Reshaping a nanobody against the phosphatase Yvh1

A tryptophan in a surface loop is the landmark of this site on tyrosine-protein phosphatase yvh1 isoform X1, from Copidosoma floridanum. Around it lie acidic side chains and a stretch rich in valine and proline. All structures and binding effects here are computed, and only experiments could confirm them.

Target sequence, possibly a single domain: MHGYVYIHITQIKCKRCRSLLFTEEASPPLDSHGQLIKAGERSTKCNSDVPEECLFLAEENMPDWVQEVVDRENWIKGKLYCPLCHARIGSFDFVSTKKCNCGEYVPPPIRITYSKVDSPHR

Starting nanobody: QVQLVETGGGLVQAGGSLRLSCATSGFDISKYATGWYRQAPGKERELVASIFTSGKIKYADSVKGRFTISRDNAKNTISLEMNSLKPDDTAVYYCNIRIFGPYGGNNWGQGTQVTVSS

Co-folded model of the target and the binder:
Amino acid sequence: MHGYVYIHITQIKCKRCRSLLFTEEASPPLDSHGQLIKAGERSTKCNSDVPEECLFLAEENMPDWVQEVVDRENWIKGKLYCPLCHARIGSFDFVSTKKCNCGEYVPPPIRITYSKVDSPHR
Amino acid sequence: QVQLVETGGGLVQAGGSLRLSCATSGFDISKYATGWYRQAPGKERELVASIFTSGKIKYADSVKGRFTISRDNAKNTISLEMNSLKPDDTAVYYCNIRIFGPYGGNNWGQGTQVTVSS
């Protein structure tokens, strides 16, 4: 007897217009040290109790709409806007060497601002 | 310490070829996105080619079909074969390792000049 296994795909949506920005399956969210953020967990800044303001994405897994902006900006740096309503969503920086709060890690290059999206990682 | 040294630049006539090499030390290049950027006088630095950790390769539209990026993990080298060079390819070329995580820091080389005469 075989049953269906339904994977729970957690969706990250624009807070303003509710359009789908990406799924956690396709674009796994990372913390500032590049570690996977599990669904339902609160992220904090490294070596701190202060809540993290952003989730991060790796370049290998960026959503297509992010890829289009990154390509247009020559893989340097720029701002990210919702592809439907143009609300500010985050930013990217591929050339920075700025380290995180603990001084030991350079965060992943794509930053999504928690206050601009509906996400289970708040 | 992470170090990157670019070699292979020079003066070449339009239509010619060059091979750039980037010697790296201090890390395992197979674990990071690696690539080449360039900067012409008065312009912003721009991506030329990148190899992601997955092995996927990205080229800037302006160099597709003419440039080939490769890496040799055993020799810790990243290479850029440049064919059918145009005057617009004139720039300083920089090797780059996108080191995120504990090895972050100086992830650029000093650059090597490529000059393409018409």

Numbering runs sequentially along each chain, without an antibody scheme. Initially, the nanobody's framework residues Tyr37 and Leu47 and its CDR2 residues Phe52 and Lys58 gather around target Trp75. From CDR3, Arg98 forms a salt bridge with target Glu59 and rests against target Phe94. Each step makes replacements in the nanobody and is compared with the working design, the best so far.

Step 1. F100L and N107L, both in CDR3, leave computed binding about level. Phe100 lies against target Val106, Pro107 and Pro108, whereas leucine only grazes Val106, and Leu107 gives up the contact with target Thr97. New hydrogen bonds from binder Asn106 to the backbone of target Phe94 and Ser96 may compensate. Neither replacement is kept.

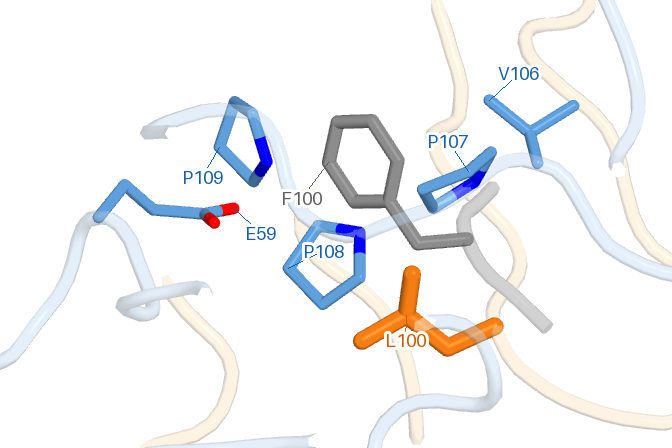
F100L near target Val106, Pro107 and Pro108, with the old side chain gray, the new one orange and target residues blue. Dashes in these pictures mark polar contacts in a single prediction; the description keeps to bonds found in a majority of the models.

Step 2. Combining T53N in CDR2 with R98L and I99L in CDR3 is predicted to impair binding severely. No reliable pose emerges, so the new contacts are unknown. Leucine cannot reproduce Arg98's salt bridge, and Thr53's hydrogen bonds to target Glu60 are also at risk.

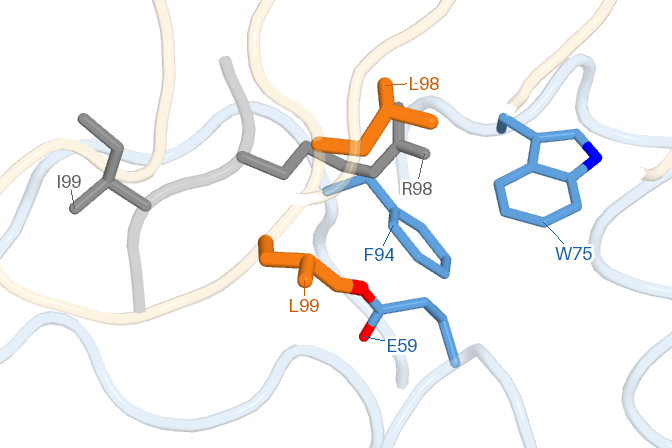
R98L and I99L beside target Glu59, Trp75 and Phe94.

Step 3. The pair T53S and F100Y is predicted to be harmless, though no gain. Ser53 loses the hydrogen bonds to target Glu60, while Tyr100 keeps target Pro108 and reaches Gly34 and Ala58. Those hydrogen bonds therefore look dispensable in this setting. The working design stays.

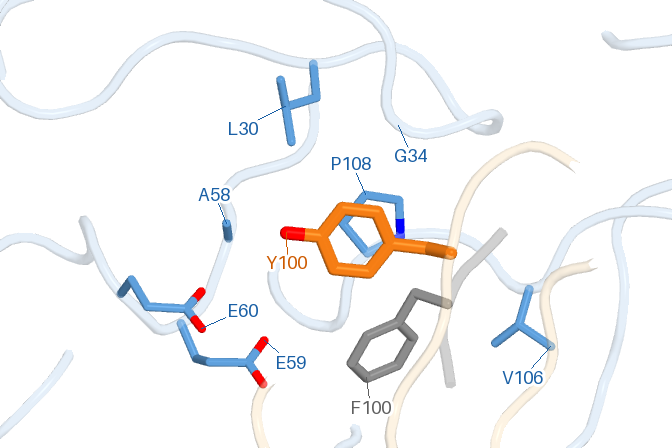
F100Y among target Gly34, Ala58 and Pro108.

Step 4. With R98E and G104I in CDR3, computed binding goes down sharply. The pose is uncertain, but glutamate would put a negative charge near target Glu59. Isoleucine may also restrict the backbone through which Gly104 hydrogen-bonds to target Lys99.

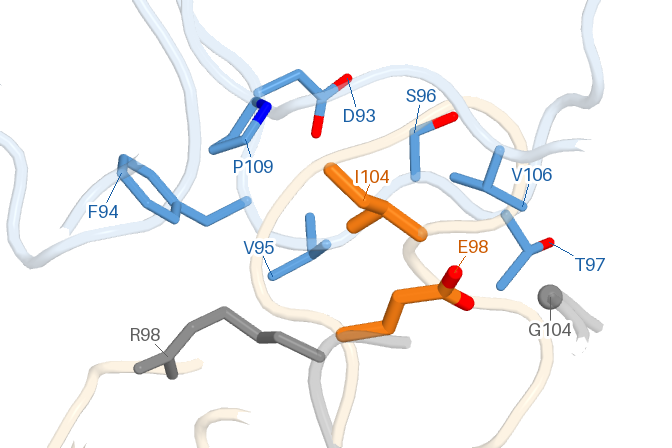
R98E and G104I laid onto the earlier pose, near target Phe94, Thr97 and Val106.

Step 5. R98V plus G101P is predicted to be very harmful. Valine is short and uncharged, and proline stiffens CDR3 where Gly101 brushes target residues 104 to 106. Without a dependable model of the complex, either could be responsible.

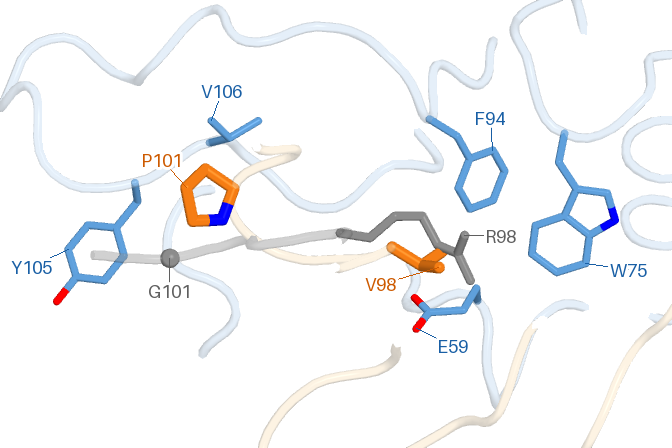
R98V and G101P with target Glu59, Phe94 and Val106.

Step 6. A33N in CDR1 joins R98L and P102W, and computed binding falls steeply. No convincing pose is found. Besides removing Arg98's charge, the set enlarges Ala33 beside target Glu59 and puts a bulky ring where Pro102 meets target Tyr105.

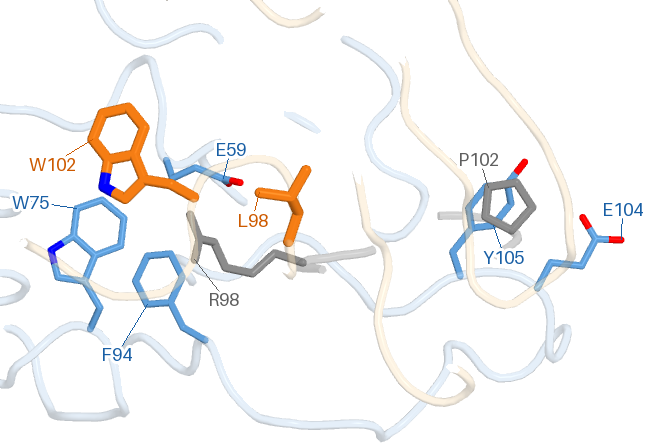
R98L and P102W near target Glu59, Phe94 and Tyr105.

Step 7. R98I with G104V is predicted to weaken binding greatly, leaving the pose unresolved. Isoleucine could in principle cover target Phe94, but cannot pair with Glu59. Hydrophobic bulk seems a poor substitute for arginine, although the lost glycine may contribute.

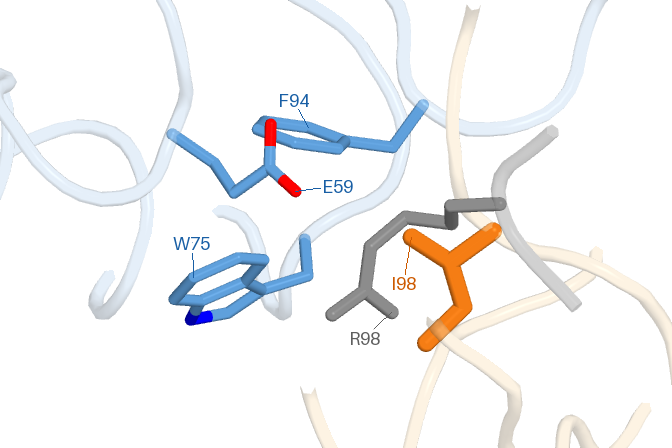
R98I facing target Glu59, Trp75 and Phe94.

Step 8. Together, F52E, I99M and F100V are predicted to impair binding. Phe52 packs against target Glu59, Glu60 and Trp75; glutamate hardly reaches Glu59 and Trp75 and brings like charge to an acidic patch. Val100 retains only target Pro108, and Met99 finds no lasting partner. Thinner packing plausibly explains the decline.

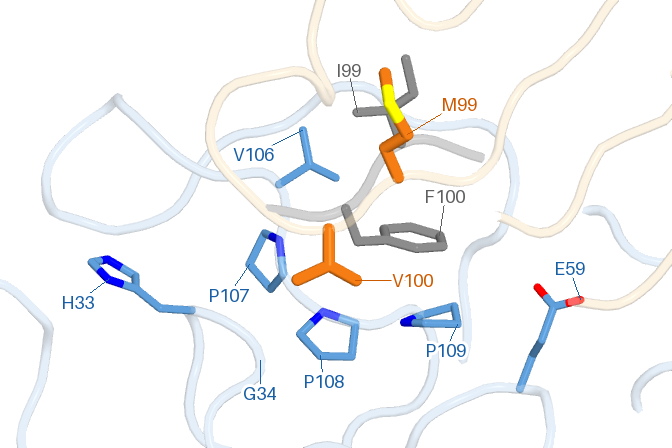
F100V and I99M near target Val106, Pro107 and Pro108.

Step 9. Computed binding goes far down with F52H, F100Q and G101S. The variant cannot be placed reliably. Two phenylalanines become more polar, which probably suits neither target Trp75 nor the target's prolines.

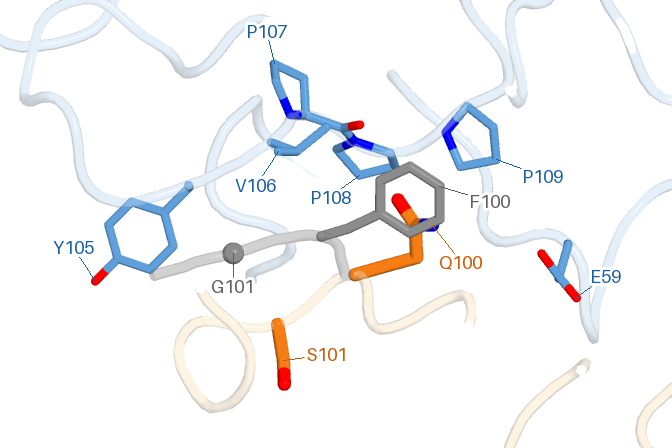
F100Q and G101S beside target Tyr105, Val106 and Pro108.

Step 10. G101W, G105N and N107Q, all in CDR3, are predicted to be harmful. Gly101 touches the target lightly, Gly105 makes no steady contact, and Asn107 rests on target Thr97. The new pose is doubtful, but replacing two glycines may cost the loop flexibility it needs.

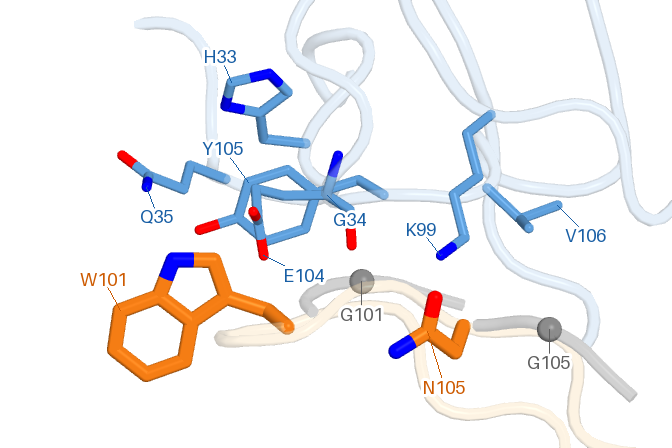
G101W and G105N with target His33, Lys99 and Tyr105.

Step 11. F52N paired with G101P lowers computed binding. Asparagine lacks the ring that lies against target Trp75, and proline again constrains CDR3. With no trustworthy pose, the effects cannot be separated.

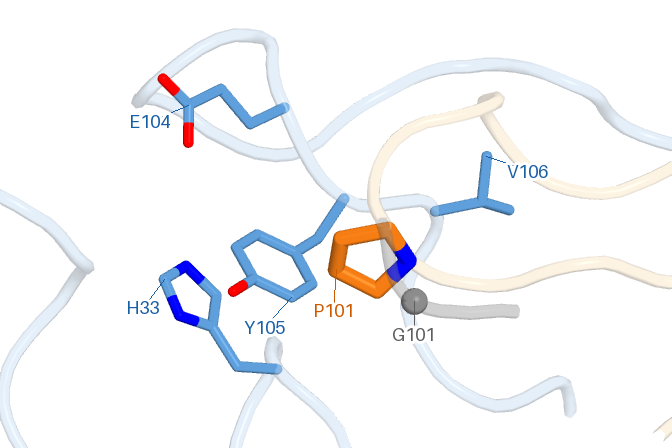
G101P laid onto the earlier pose, near target Glu104, Tyr105 and Val106.

Step 12. K31Y in CDR1 with I99G in CDR3 is predicted to improve binding. Direct contacts do not explain it: position 31 stays off the target, and position 99 still just skims target Val106. However, binder Phe100 gains target Leu30 and Gly34, and binder Asn106 hydrogen-bonds to the backbone of target Phe94. Glycine may let the loop settle differently. Both replacements enter the working design.

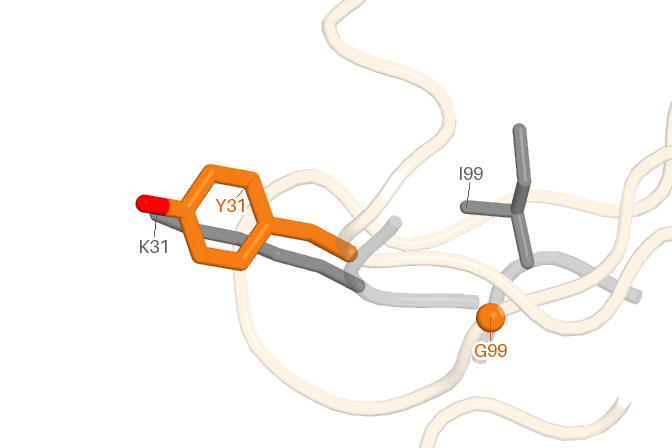
I99G and K31Y, with no target residue close enough to draw.

Step 13. S54I in CDR2 and R98L send computed binding down sharply, with no credible pose. Isoleucine lacks the hydroxyl that Ser54 offers target Glu60, and leucine removes the salt bridge to Glu59. Both changes strip polar partners from the acidic patch.

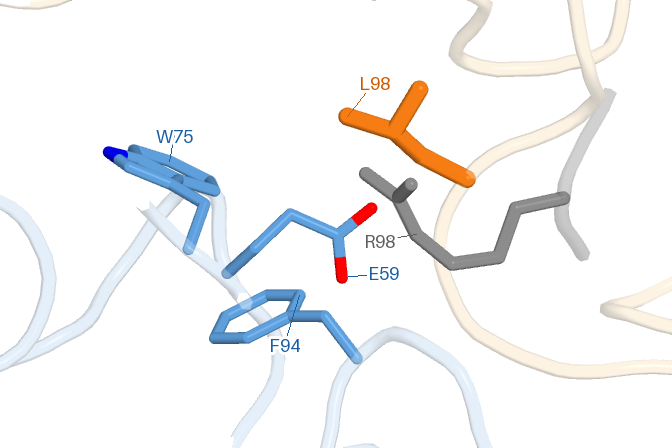
R98L beside target Glu59, Trp75 and Phe94.

Step 14. The set A33R, R98Y and G101M is predicted to impair binding heavily. Its pose is uncertain, but an arginine at 33, near target Glu59, does not rescue the set. Methionine may also disturb the backbone hydrogen bond that Gly101 now makes with target Val106.

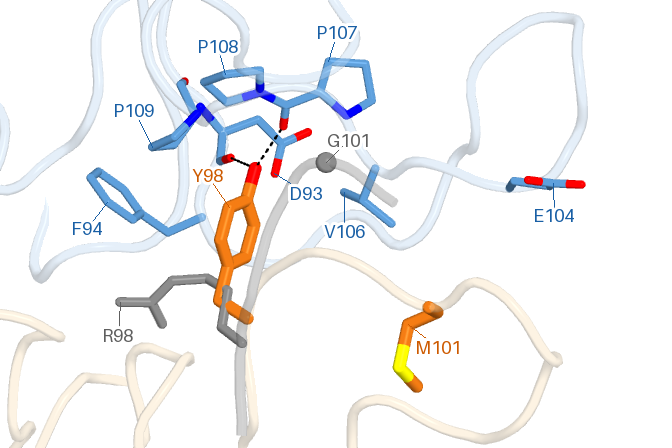
R98Y and G101M near target Phe94, Val106 and Pro108.

Step 15. G99R, G101M and G104M are predicted to be very harmful. All three long side chains only brush the target. Position 101 loses its backbone bond to target Val106, and Phe100 leaves target Leu30, Gly34 and Pro108. Although Arg98 gains a hydrogen bond to the backbone of target Phe94, the added bulk appears to unseat CDR3.

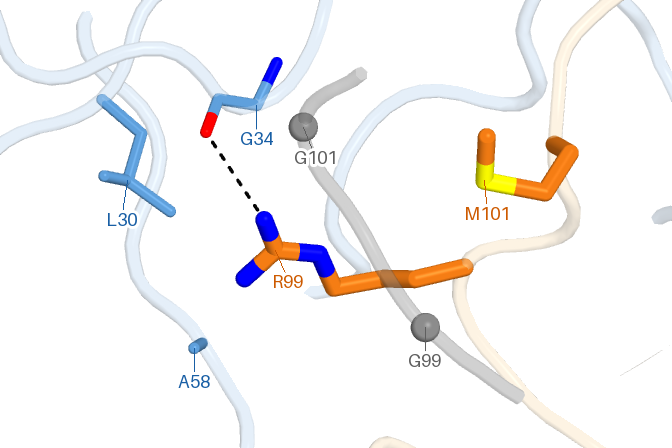
G101M and G99R near target Leu30, Gly34 and Ala58, with the old binder laid onto the new pose.

Step 16. With I57L in CDR2 and F100Y and Y103G in CDR3, computed binding goes up greatly. The pose shifts. Leu57 stays off the target, Tyr100 abandons phenylalanine's packing, and both it and Gly103 merely graze target Thr97. The gain seems to arise elsewhere: binder Phe27 meets target Lys99, Tyr32 meets target Val106, and Glu44 hydrogen-bonds to target Asn74. The salt bridges from Arg98 to target Glu59 and from Lys58 to target Asp71 disappear, as does Thr53's side-chain bond to target Glu60. Arg98 now bonds to the backbone of target Asp93 and Pro107. The extra glycine may permit this rearrangement, but its effect is not isolated. All three replacements are carried forward.

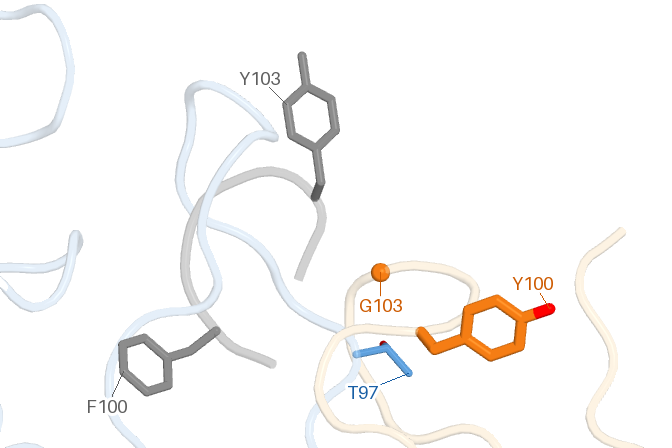
F100Y and Y103G near target Thr97, with the old binder laid onto the new pose.

Step 17. F52W, Y100F and G105Y are predicted to impair binding strongly. In a different pose, Trp52 hydrogen-bonds to target Glu59, Phe100 meets target His33, Gly34 and Tyr105, and the new binder tyrosine covers target prolines 107 to 109. Gly105's backbone bonds to target Thr97 give way to one with Val106. The fresh packing apparently cannot repay the lost arrangement.

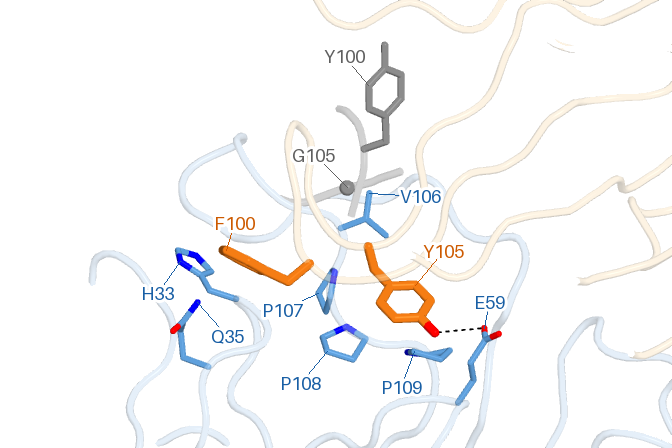
G105Y and Y100F near target His33, Val106 and Pro108, with the old binder laid onto the new pose.

Step 18. F27Y in CDR1, F52K and G101L bring a large drop in computed binding. No pose is reliable. Lysine might suit target Glu59 but sacrifices the ring against Trp75, while the other replacements could disturb contacts with target Lys99 and Thr97.

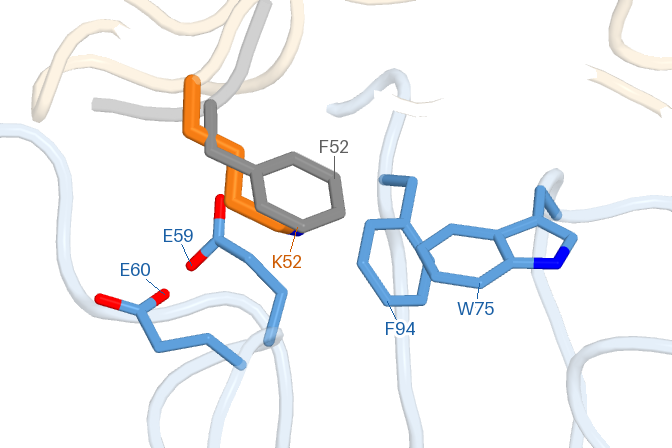
F52K laid onto the earlier pose, near target Glu59, Glu60 and Trp75.

Step 19. F52Y, R98N and G105E are predicted to be severely harmful, and the pose is unsettled. Tyrosine preserves the ring, but asparagine is probably too short to copy Arg98's backbone bonds and its packing on target Phe94, Val106 and Pro109. Glutamate may disrupt Gly105's fit against target Thr97.

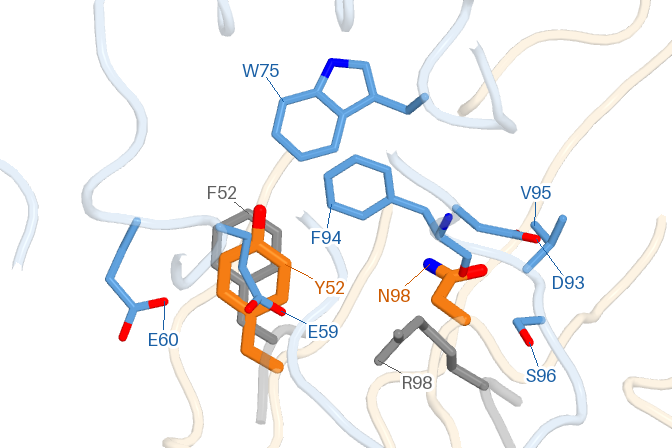
R98N and F52Y laid onto the earlier pose, near target Glu59, Trp75 and Phe94.

The best design comes from step 16 and carries K31Y, I57L, I99G, F100Y and Y103G. It is predicted to bind far better than the start, with a confidently modelled interface.

Final nanobody: QVQLVETGGGLVQAGGSLRLSCATSGFDISYYATGWYRQAPGKERELVASIFTSGKLKYADSVKGRFTISRDNAKNTISLEMNSLKPDDTAVYYCNIRGYGPGGGNNWGQGTQVTVSS

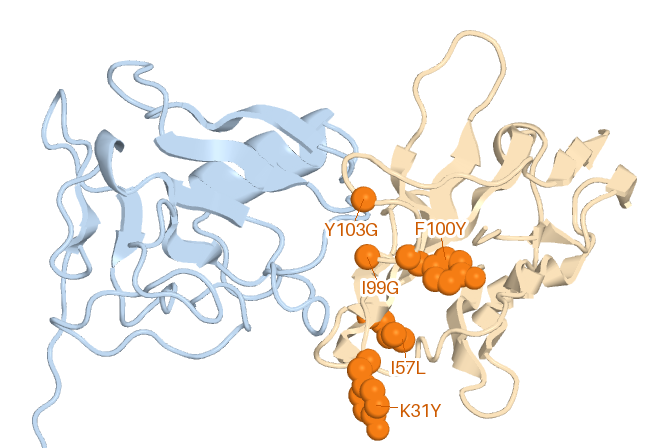
The final complex, with the target pale blue, the binder pale orange and side chains that differ from the start as orange spheres.

For this target, the predictions favor aromatic and hydrophobic cover for Trp75, Ile76 and Val95, supplied by binder Tyr37, Leu47, Phe52 and Trp108. Hydrogen bonds support it, from binder Glu44 and the nearby backbone to target Asn74, and from Ser54 to target Glu60. They also favor arginine at binder position 98, whose long stem packs while its tip donates hydrogen bonds, with or without a salt bridge. Finally, they favor a glycine-rich CDR3, with Gly99 and Gly105 pairing with the backbone of target Ser96 and Thr97.

The changes to avoid are replacing Arg98 or Phe52 and filling CDR3's glycines with larger residues. Every variant that does so has lower computed binding, though each carries several replacements, so the blame on any one position remains an inference.